User: What surface does this minibinder cover on its target, a tetratricopeptide repeat protein from Nonomuraea wenchangensis?

Target: MRAYREALRRCPDDRAALSLLGLQLIETGRAAEAVSLLVKVAGGRSRDADLLLVLGTAQLATEPERGRRTLARFLAVAPAGHPAVPRIRDLLLHPVPRYRLNVGT

Starting binder: NSLPLANIDYDSFIARYDDLPDPEMVEEILALVEAAKERYEALEEAGEDTDEAEREYQNLLKLAIWAIAIRLLERF

The two are predicted to dock like this:
């Protein structure tokens, strides 16, 4: 809350600070708010790998098919050696996240 | 030794954390982000050169983003 919101006040266009705020929202169960925040800057034209990573992660929690498409776009623009690439590739090999499979039978 | 704030070397930093980032490492990175932000602000207010401090702050933010995102993705 403190560090991330303060960064936004000084540099409203600080995309790294927006990404961090988005992650904190996801971590606290506010993924829909993270999507609202990030979609304005990471829309269909964004080539910022970190923004796409965070937006896609938030979308996995809210609209899983859209999240997977956003993360596929992350893979298309991520620089070589980006540390999240192996995990995203592995995640996209599975059809859906465990939570979204309706494990209630 | 704390991480050097002015010239972060991502290969050396990642090598210290061979495994996935644990919560203690994430807390340490976030504390470094706060300290780097405060240093940037102090230099800016004093009218001094902020180039290194801004680069350090942005690098630490990127590292925090990666560490937190990787941990969150394990929930899926």
């Amino acid at each position: 809350m403190r560090a991330y919101r303060e960064a936004l006040r000084r540099c409203p266009d600080d995309r790294a600070a927006l990404s961090l705020l988005g992650l904190q929202l996801i971590e606290t169960g506010r993924a829909a708010e993270a999507v609202s925040l990030l979609v304005k800057v990471a829309g269909g034209r964004s080539r910022d790998a970190d923004l796409l990573l965070v937006l896609g992660t938030a979308q996995l929690a809210t609209e899983p098919e859209r999240g997977r498409r956003t993360l596929a776009r992350f893979l298309a623009v991520a620089p070589a050696g980006h540390p999240a690439v192996p995990r995203i590739r592995d995640l996209l090999l599975h059809p859906v996240p465990r939570y979204r499979l309706n494990v209630g039978t | 030794n704390s991480l050097p704030l002015a010239n972060i070397d991502y290969d050396s930093f990642i090598a210290r954390y061979d495994d996935l980032p644990d919560p203690e490492m994430v807390e340490e990175i976030l504390a470094l982000v706060e300290a780097a932000k405060e240093r940037y602000e102090a230099l800016e207010e004093a009218g001094e050169d902020t180039d290194e401090a801004e680069r350090e702050y942005q690098n630490l933010l990127k590292l925090a983003i990666w560490a937190i995102a990787i941990r969150l993705l394990e929930r899926f």

Advisor: It covers a largely helical face, mainly using its third helix. That surface runs from the target's Ala16, Leu20 and Leu23 across Leu53 and Thr57 to His82, Pro83 and Arg87. Every structure and every verdict on binding here is computed, not measured. Each round mutates the template, the best binder so far, and is judged against it.

User: What do Leu73Lys and Arg75Tyr do?

Advisor: They are predicted to impair binding severely, and no reliable pose emerges. Leu73 sits against the target's Thr57 and Ile88, while Arg75 only grazes its Glu27. Burying a charge at 73 may be the problem.

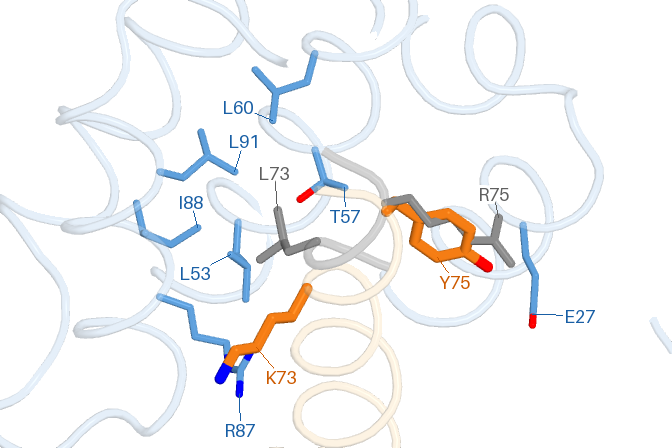
Leu73Lys and Arg75Tyr overlaid on the earlier pose near target Glu27, Thr57 and Ile88, with old side chains gray, new ones orange and target residues blue. Dashes in these pictures mark polar contacts in a single prediction; some don't hold up in repeat predictions, and the text doesn't count them.

User: Next come Asp11Glu, Leu61Glu and Ile70Glu.

Advisor: This trio is predicted to improve binding and becomes the template. Position 70 trades packing on the target's Pro83 and Ala84 for a salt bridge with its Arg87, a plausible gain. Glu61 keeps target Ala16 but loses Leu20, and Glu11 has no lasting contact. The pose also shifts, so credit is uncertain.

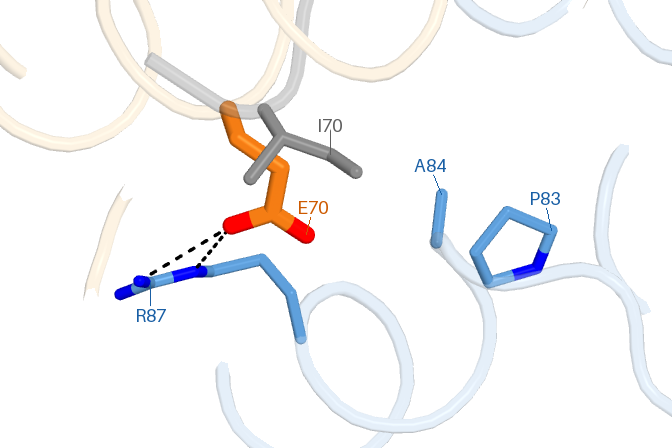
Ile70Glu beside target Pro83, Ala84 and Arg87.

User: And Tyr10Ile, Glu74Lys and Arg75His?

Advisor: Predicted binding is essentially unchanged, so the template stays. Position 10 in the first helix lets go of target Pro83, while His75 picks up target Leu101, perhaps compensating. Glu74 has no stable partner in this template, and Lys74 merely brushes target Arg87.

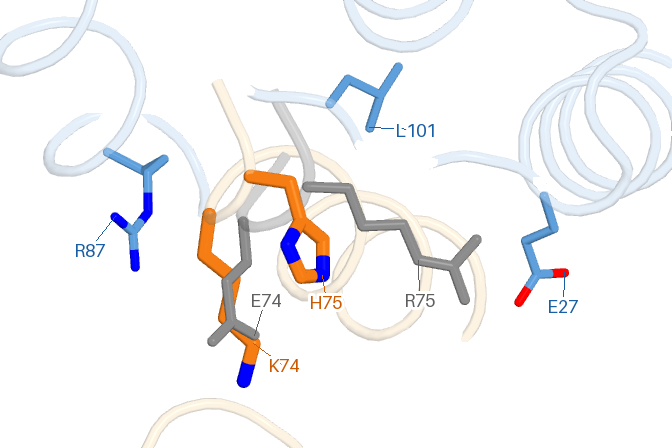
Arg75His and Glu74Lys with target Glu27, Arg87 and Leu101.

User: What about Ala64Met with Ile65Ala?

Advisor: The pair is predicted to impair binding. Ile65 spans the target's Ser19, Leu20, Leu23 and Asp50, but alanine reaches only Asp50. Met64 finds no steady partner, and the pose moves. Losing isoleucine's nonpolar bulk is the likely cost.

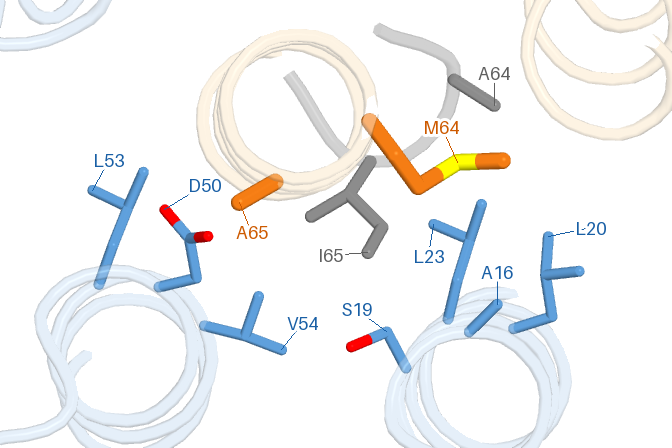
Ile65Ala and Ala64Met near target Ser19, Leu20, Leu23 and Asp50.

User: How do Leu30Val and Glu70Gln fare?

Advisor: They are predicted to impair binding sharply. Gln70 still lies against target Arg87 but, being neutral, cannot form the salt bridge. Position 30 in the second helix loses only a faint touch on target Tyr4, which points toward the missing charge.

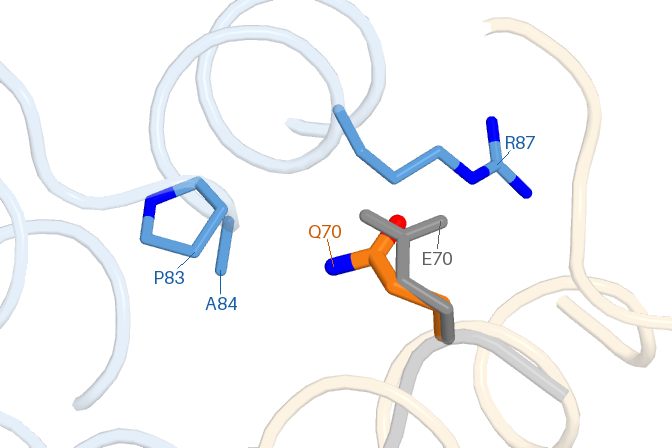
Glu70Gln with target Pro83, Ala84 and Arg87.

User: Suppose we take Glu61Ser, Leu72Lys and Phe76Leu.

Advisor: Together they are predicted to impair binding. In a shifted pose, Ser61 only skims target Ala16 and Leu20. Lys72 keeps target Ile26 but exchanges Glu27 for Thr57, and the terminal residue 76 moves from target Ala61 to Leu60. No single culprit stands out.

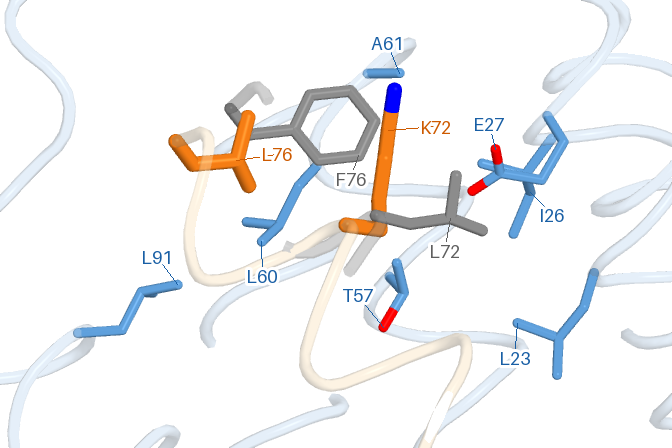
Phe76Leu and Leu72Lys near target Ile26, Glu27, Thr57, Leu60 and Ala61.

User: What follows from Tyr10Met, Leu73Arg and Arg75Met?

Advisor: Predicted binding is greatly impaired, with no dependable pose. In the template, Tyr10 rests on target Pro83, and Leu73 nestles among target Thr57, Arg87 and Ile88. Both positive replacements at 73 accompany an unresolved pose, suggesting a nonpolar site, though position 75 changes both times too.

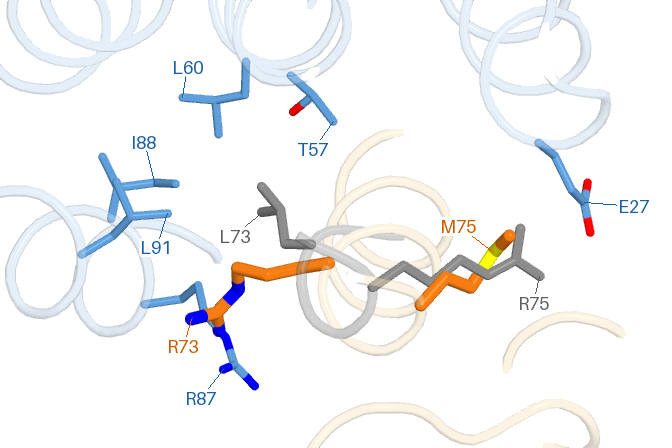
Leu73Arg and Arg75Met overlaid on the earlier pose near target Glu27, Thr57, Arg87 and Ile88.

User: How about Pro23Ala and Trp66Phe?

Advisor: These are predicted to improve binding, giving a new template. Ala23 makes a backbone hydrogen bond to target Glu27, plausibly using the amide hydrogen that proline lacks. As the pose shifts, the binder's Asp22 and Val26 also meet Glu27. Phe66 gives up target Ala84 and tryptophan's hydrogen bond to the Pro83 backbone, packing on His82 and Pro83.

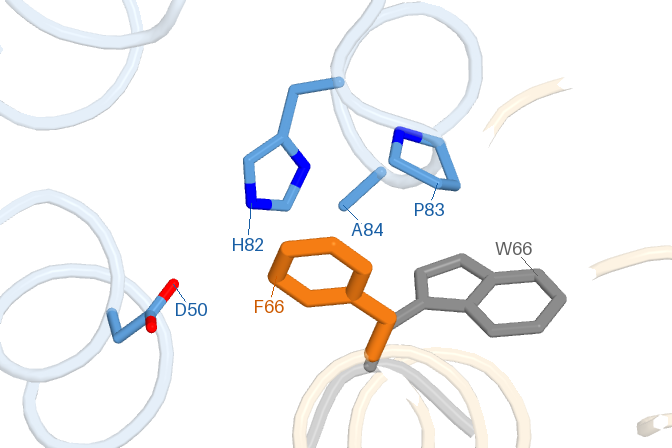
Trp66Phe with target Asp50, His82, Pro83 and Ala84.

User: And Ala64Gly with Ala69Glu?

Advisor: This round is predicted to impair binding. Ala69 rests on target Leu53; glutamate additionally reaches Leu23 and hydrogen-bonds to Thr57, while the binder's Leu73 loses Thr57. A charge among leucines may be costly, and Gly64, still grazing target Leu20, may loosen the helix.

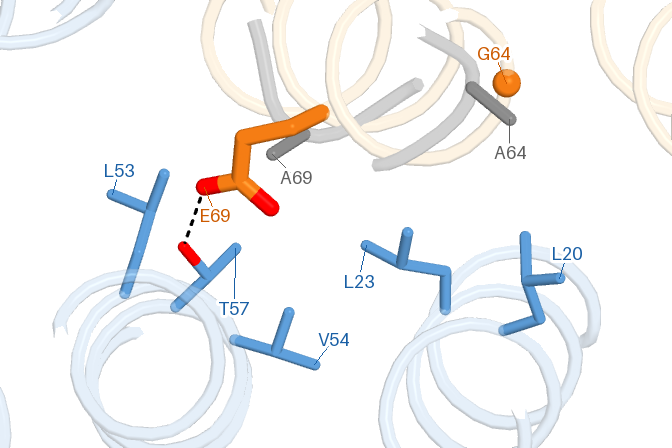
Ala69Glu and Ala64Gly near target Leu20, Leu23, Leu53 and Thr57.

User: What happens with Ala6Ser and Glu61Phe?

Advisor: They are predicted to impair binding heavily. Position 6 stays off the interface. Phe61 extends beyond target Ala16 to Ser19 and Leu20, but the binder's Ile65 loses target Leu23 and its Leu73 loses Arg87. The ring may disturb the helix's seating.

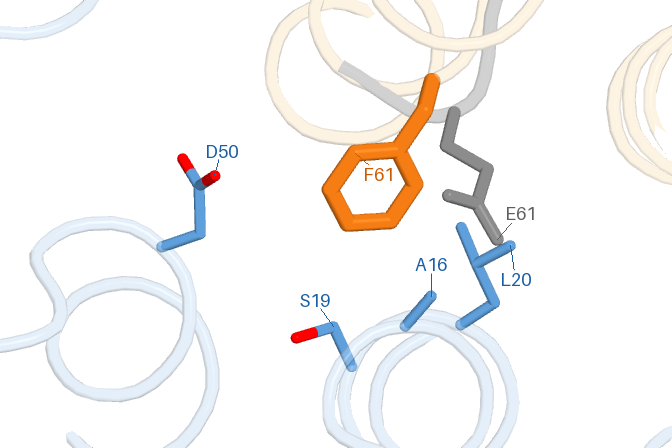
Glu61Phe beside target Ala16, Ser19 and Leu20.

User: Then Lys37Tyr and Glu74Pro?

Advisor: The prediction is strongly impaired binding. Glu74 forms a salt bridge with target Arg87 in this template; proline removes it and probably distorts the helix end, where Arg75 and Phe76 lose hydrogen bonds. Tyr37 adds only a glancing contact with target Arg10.

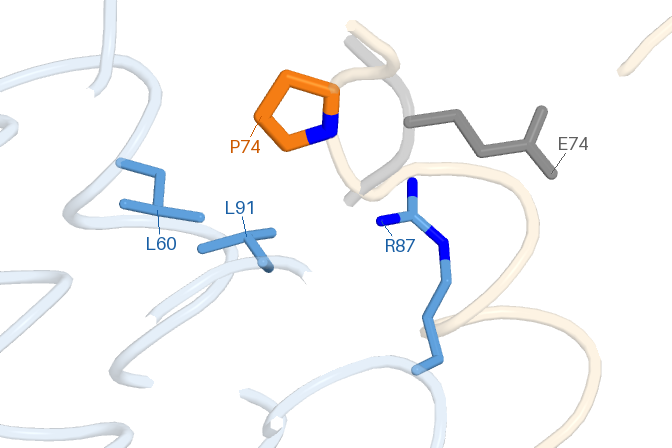
Glu74Pro near target Leu60, Arg87 and Leu91, with the old binder overlaid on the new pose.

User: What do Gln58Arg and Phe66Trp give?

Advisor: They are predicted to improve binding and are carried forward as the template. Tryptophan keeps phenylalanine's packing on target His82 and Pro83 and adds hydrogen bonds to Asp50 and His82, which it lacked just before Pro23Ala and Trp66Phe came in. Neither residue at 58 makes steady contact, so Trp66 is the likelier contributor.

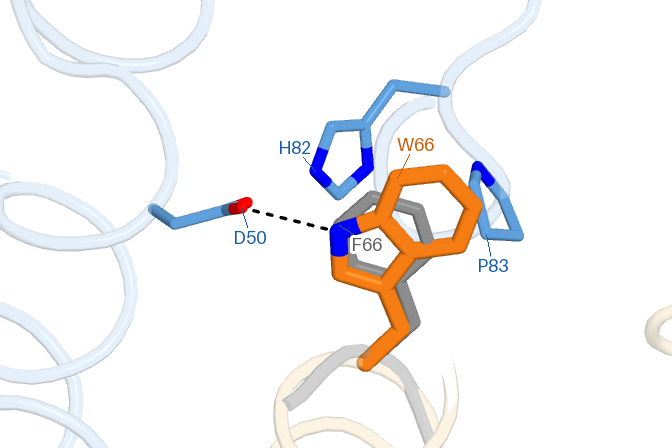
Phe66Trp with target Asp50, His82 and Pro83.

User: And the binder mutations Leu20Thr, Glu44Arg and Trp66Phe?

Advisor: This set is predicted to impair binding. Phe66 keeps the packing but drops those hydrogen bonds, and Glu74 loses its salt bridge to target Arg87. Either loss could matter. Binder positions 20 and 44 remain without regular partners.

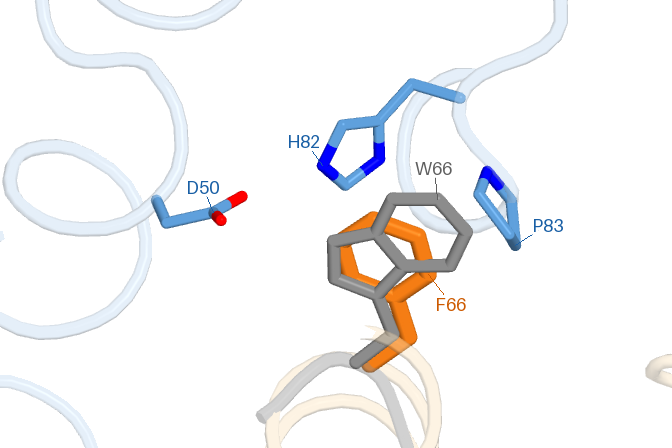
Trp66Phe beside target Asp50, His82 and Pro83.

User: What about Ala69Met, Glu70Met and Leu72Tyr?

Advisor: A large impairment of binding is predicted. Met70 abandons the target's Arg87 for Pro83 and Ala84. Met69 spreads from target Leu53 to Leu23 and Val54, while Tyr72 exchanges target Leu23 and Glu27 for Thr57. The binder's Ala23 and Val26 also lose Glu27, perhaps displaced by the added bulk.

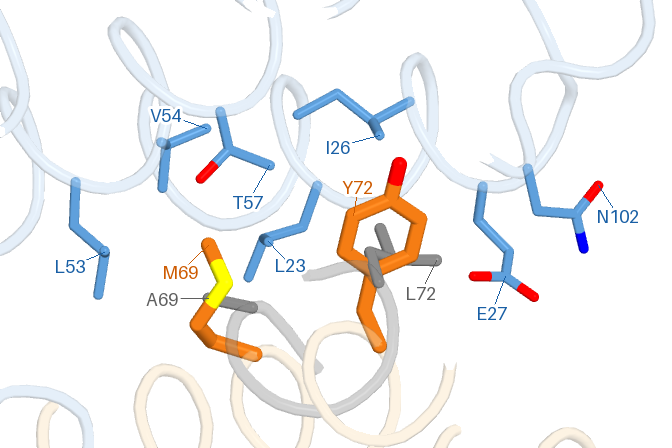
Leu72Tyr and Ala69Met near target Leu23, Ile26, Glu27, Leu53 and Thr57.

User: And Glu70Ile with Leu72Tyr?

Advisor: They are predicted to impair binding, though less drastically. Ile70 packs against target Pro83, Ala84 and Arg87 without a salt bridge, and Tyr72 again leaves target Leu23 and Glu27. Extra packing at 70 apparently cannot offset these losses.

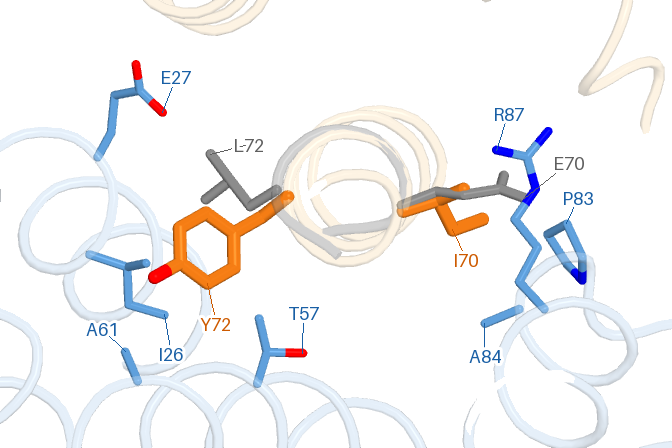
Leu72Tyr and Glu70Ile near target Ile26, Thr57, Pro83 and Arg87.

User: How do Asp19Lys and Trp66Tyr compare?

Advisor: Predicted binding holds about level, and the template stands. Binder position 19, in a loop, engages nothing consistently. Tyr66 retains packing on target His82 and Pro83 without tryptophan's hydrogen bonds, suggesting those bonds are not essential.

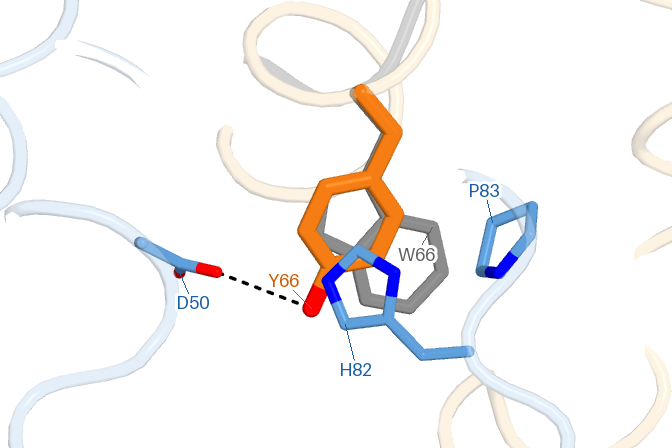
Trp66Tyr with target Asp50, His82 and Pro83.

User: What about Ala64Val and Arg75Lys?

Advisor: These are predicted to impair binding. Valine, like alanine, scarcely reaches target Leu20 and is less suited to helices. Lysine keeps the charge at 75 but loses arginine's hydrogen bond to the backbone of target Ile26. Either could contribute.

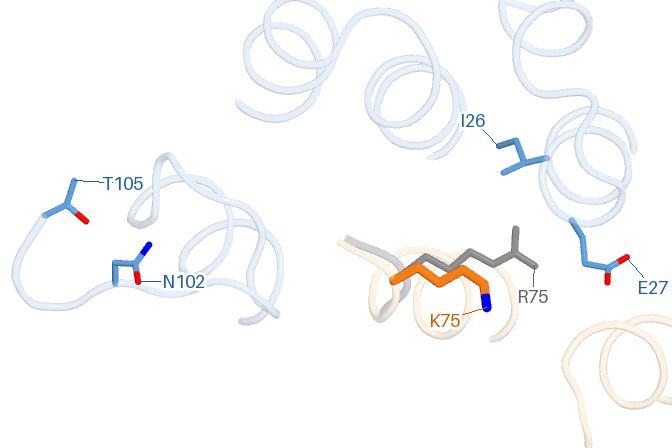
Arg75Lys near target Ile26 and Glu27.

User: Which design comes out best overall?

Advisor: The template formed by Gln58Arg and Phe66Trp. It differs from the start by Asp11Glu, Pro23Ala, Gln58Arg, Leu61Glu and Ile70Glu, and is predicted to improve binding greatly, with a confidently modelled interface.

Final binder: NSLPLANIDYESFIARYDDLPDAEMVEEILALVEAAKERYEALEEAGEDTDEAEREYRNLEKLAIWAIAERLLERF

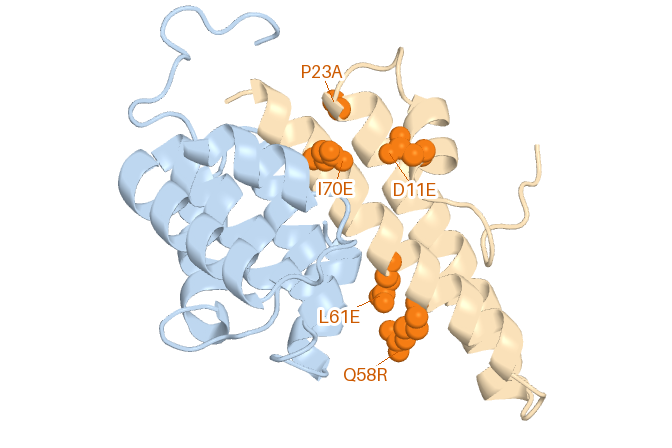
The final complex, with the target pale blue, the binder pale orange and side chains differing from the start as orange spheres.

User: So what does this target want from a binder?

Advisor: The predictions favor a helix with a well-fitted nonpolar face: Ile65 on target Leu20 and Leu23, small Ala69 on Leu53, Leu72 on Ile26, and Leu73 on Thr57 and Ile88. Beside it, they favor glutamate at 70, backed by Glu74, facing target Arg87, and tryptophan or tyrosine at 66 against target His82 and Pro83. Ala23 and Arg75 supply hydrogen bonds to the target's Glu27 and Ile26.

They disfavor charge at 69, 72 or 73, a neutral residue at 70, shrinking 65, large side chains at 61, 69 or 72, proline at 74 and replacing Ala64. Since every round combines mutations, each preference remains an inference.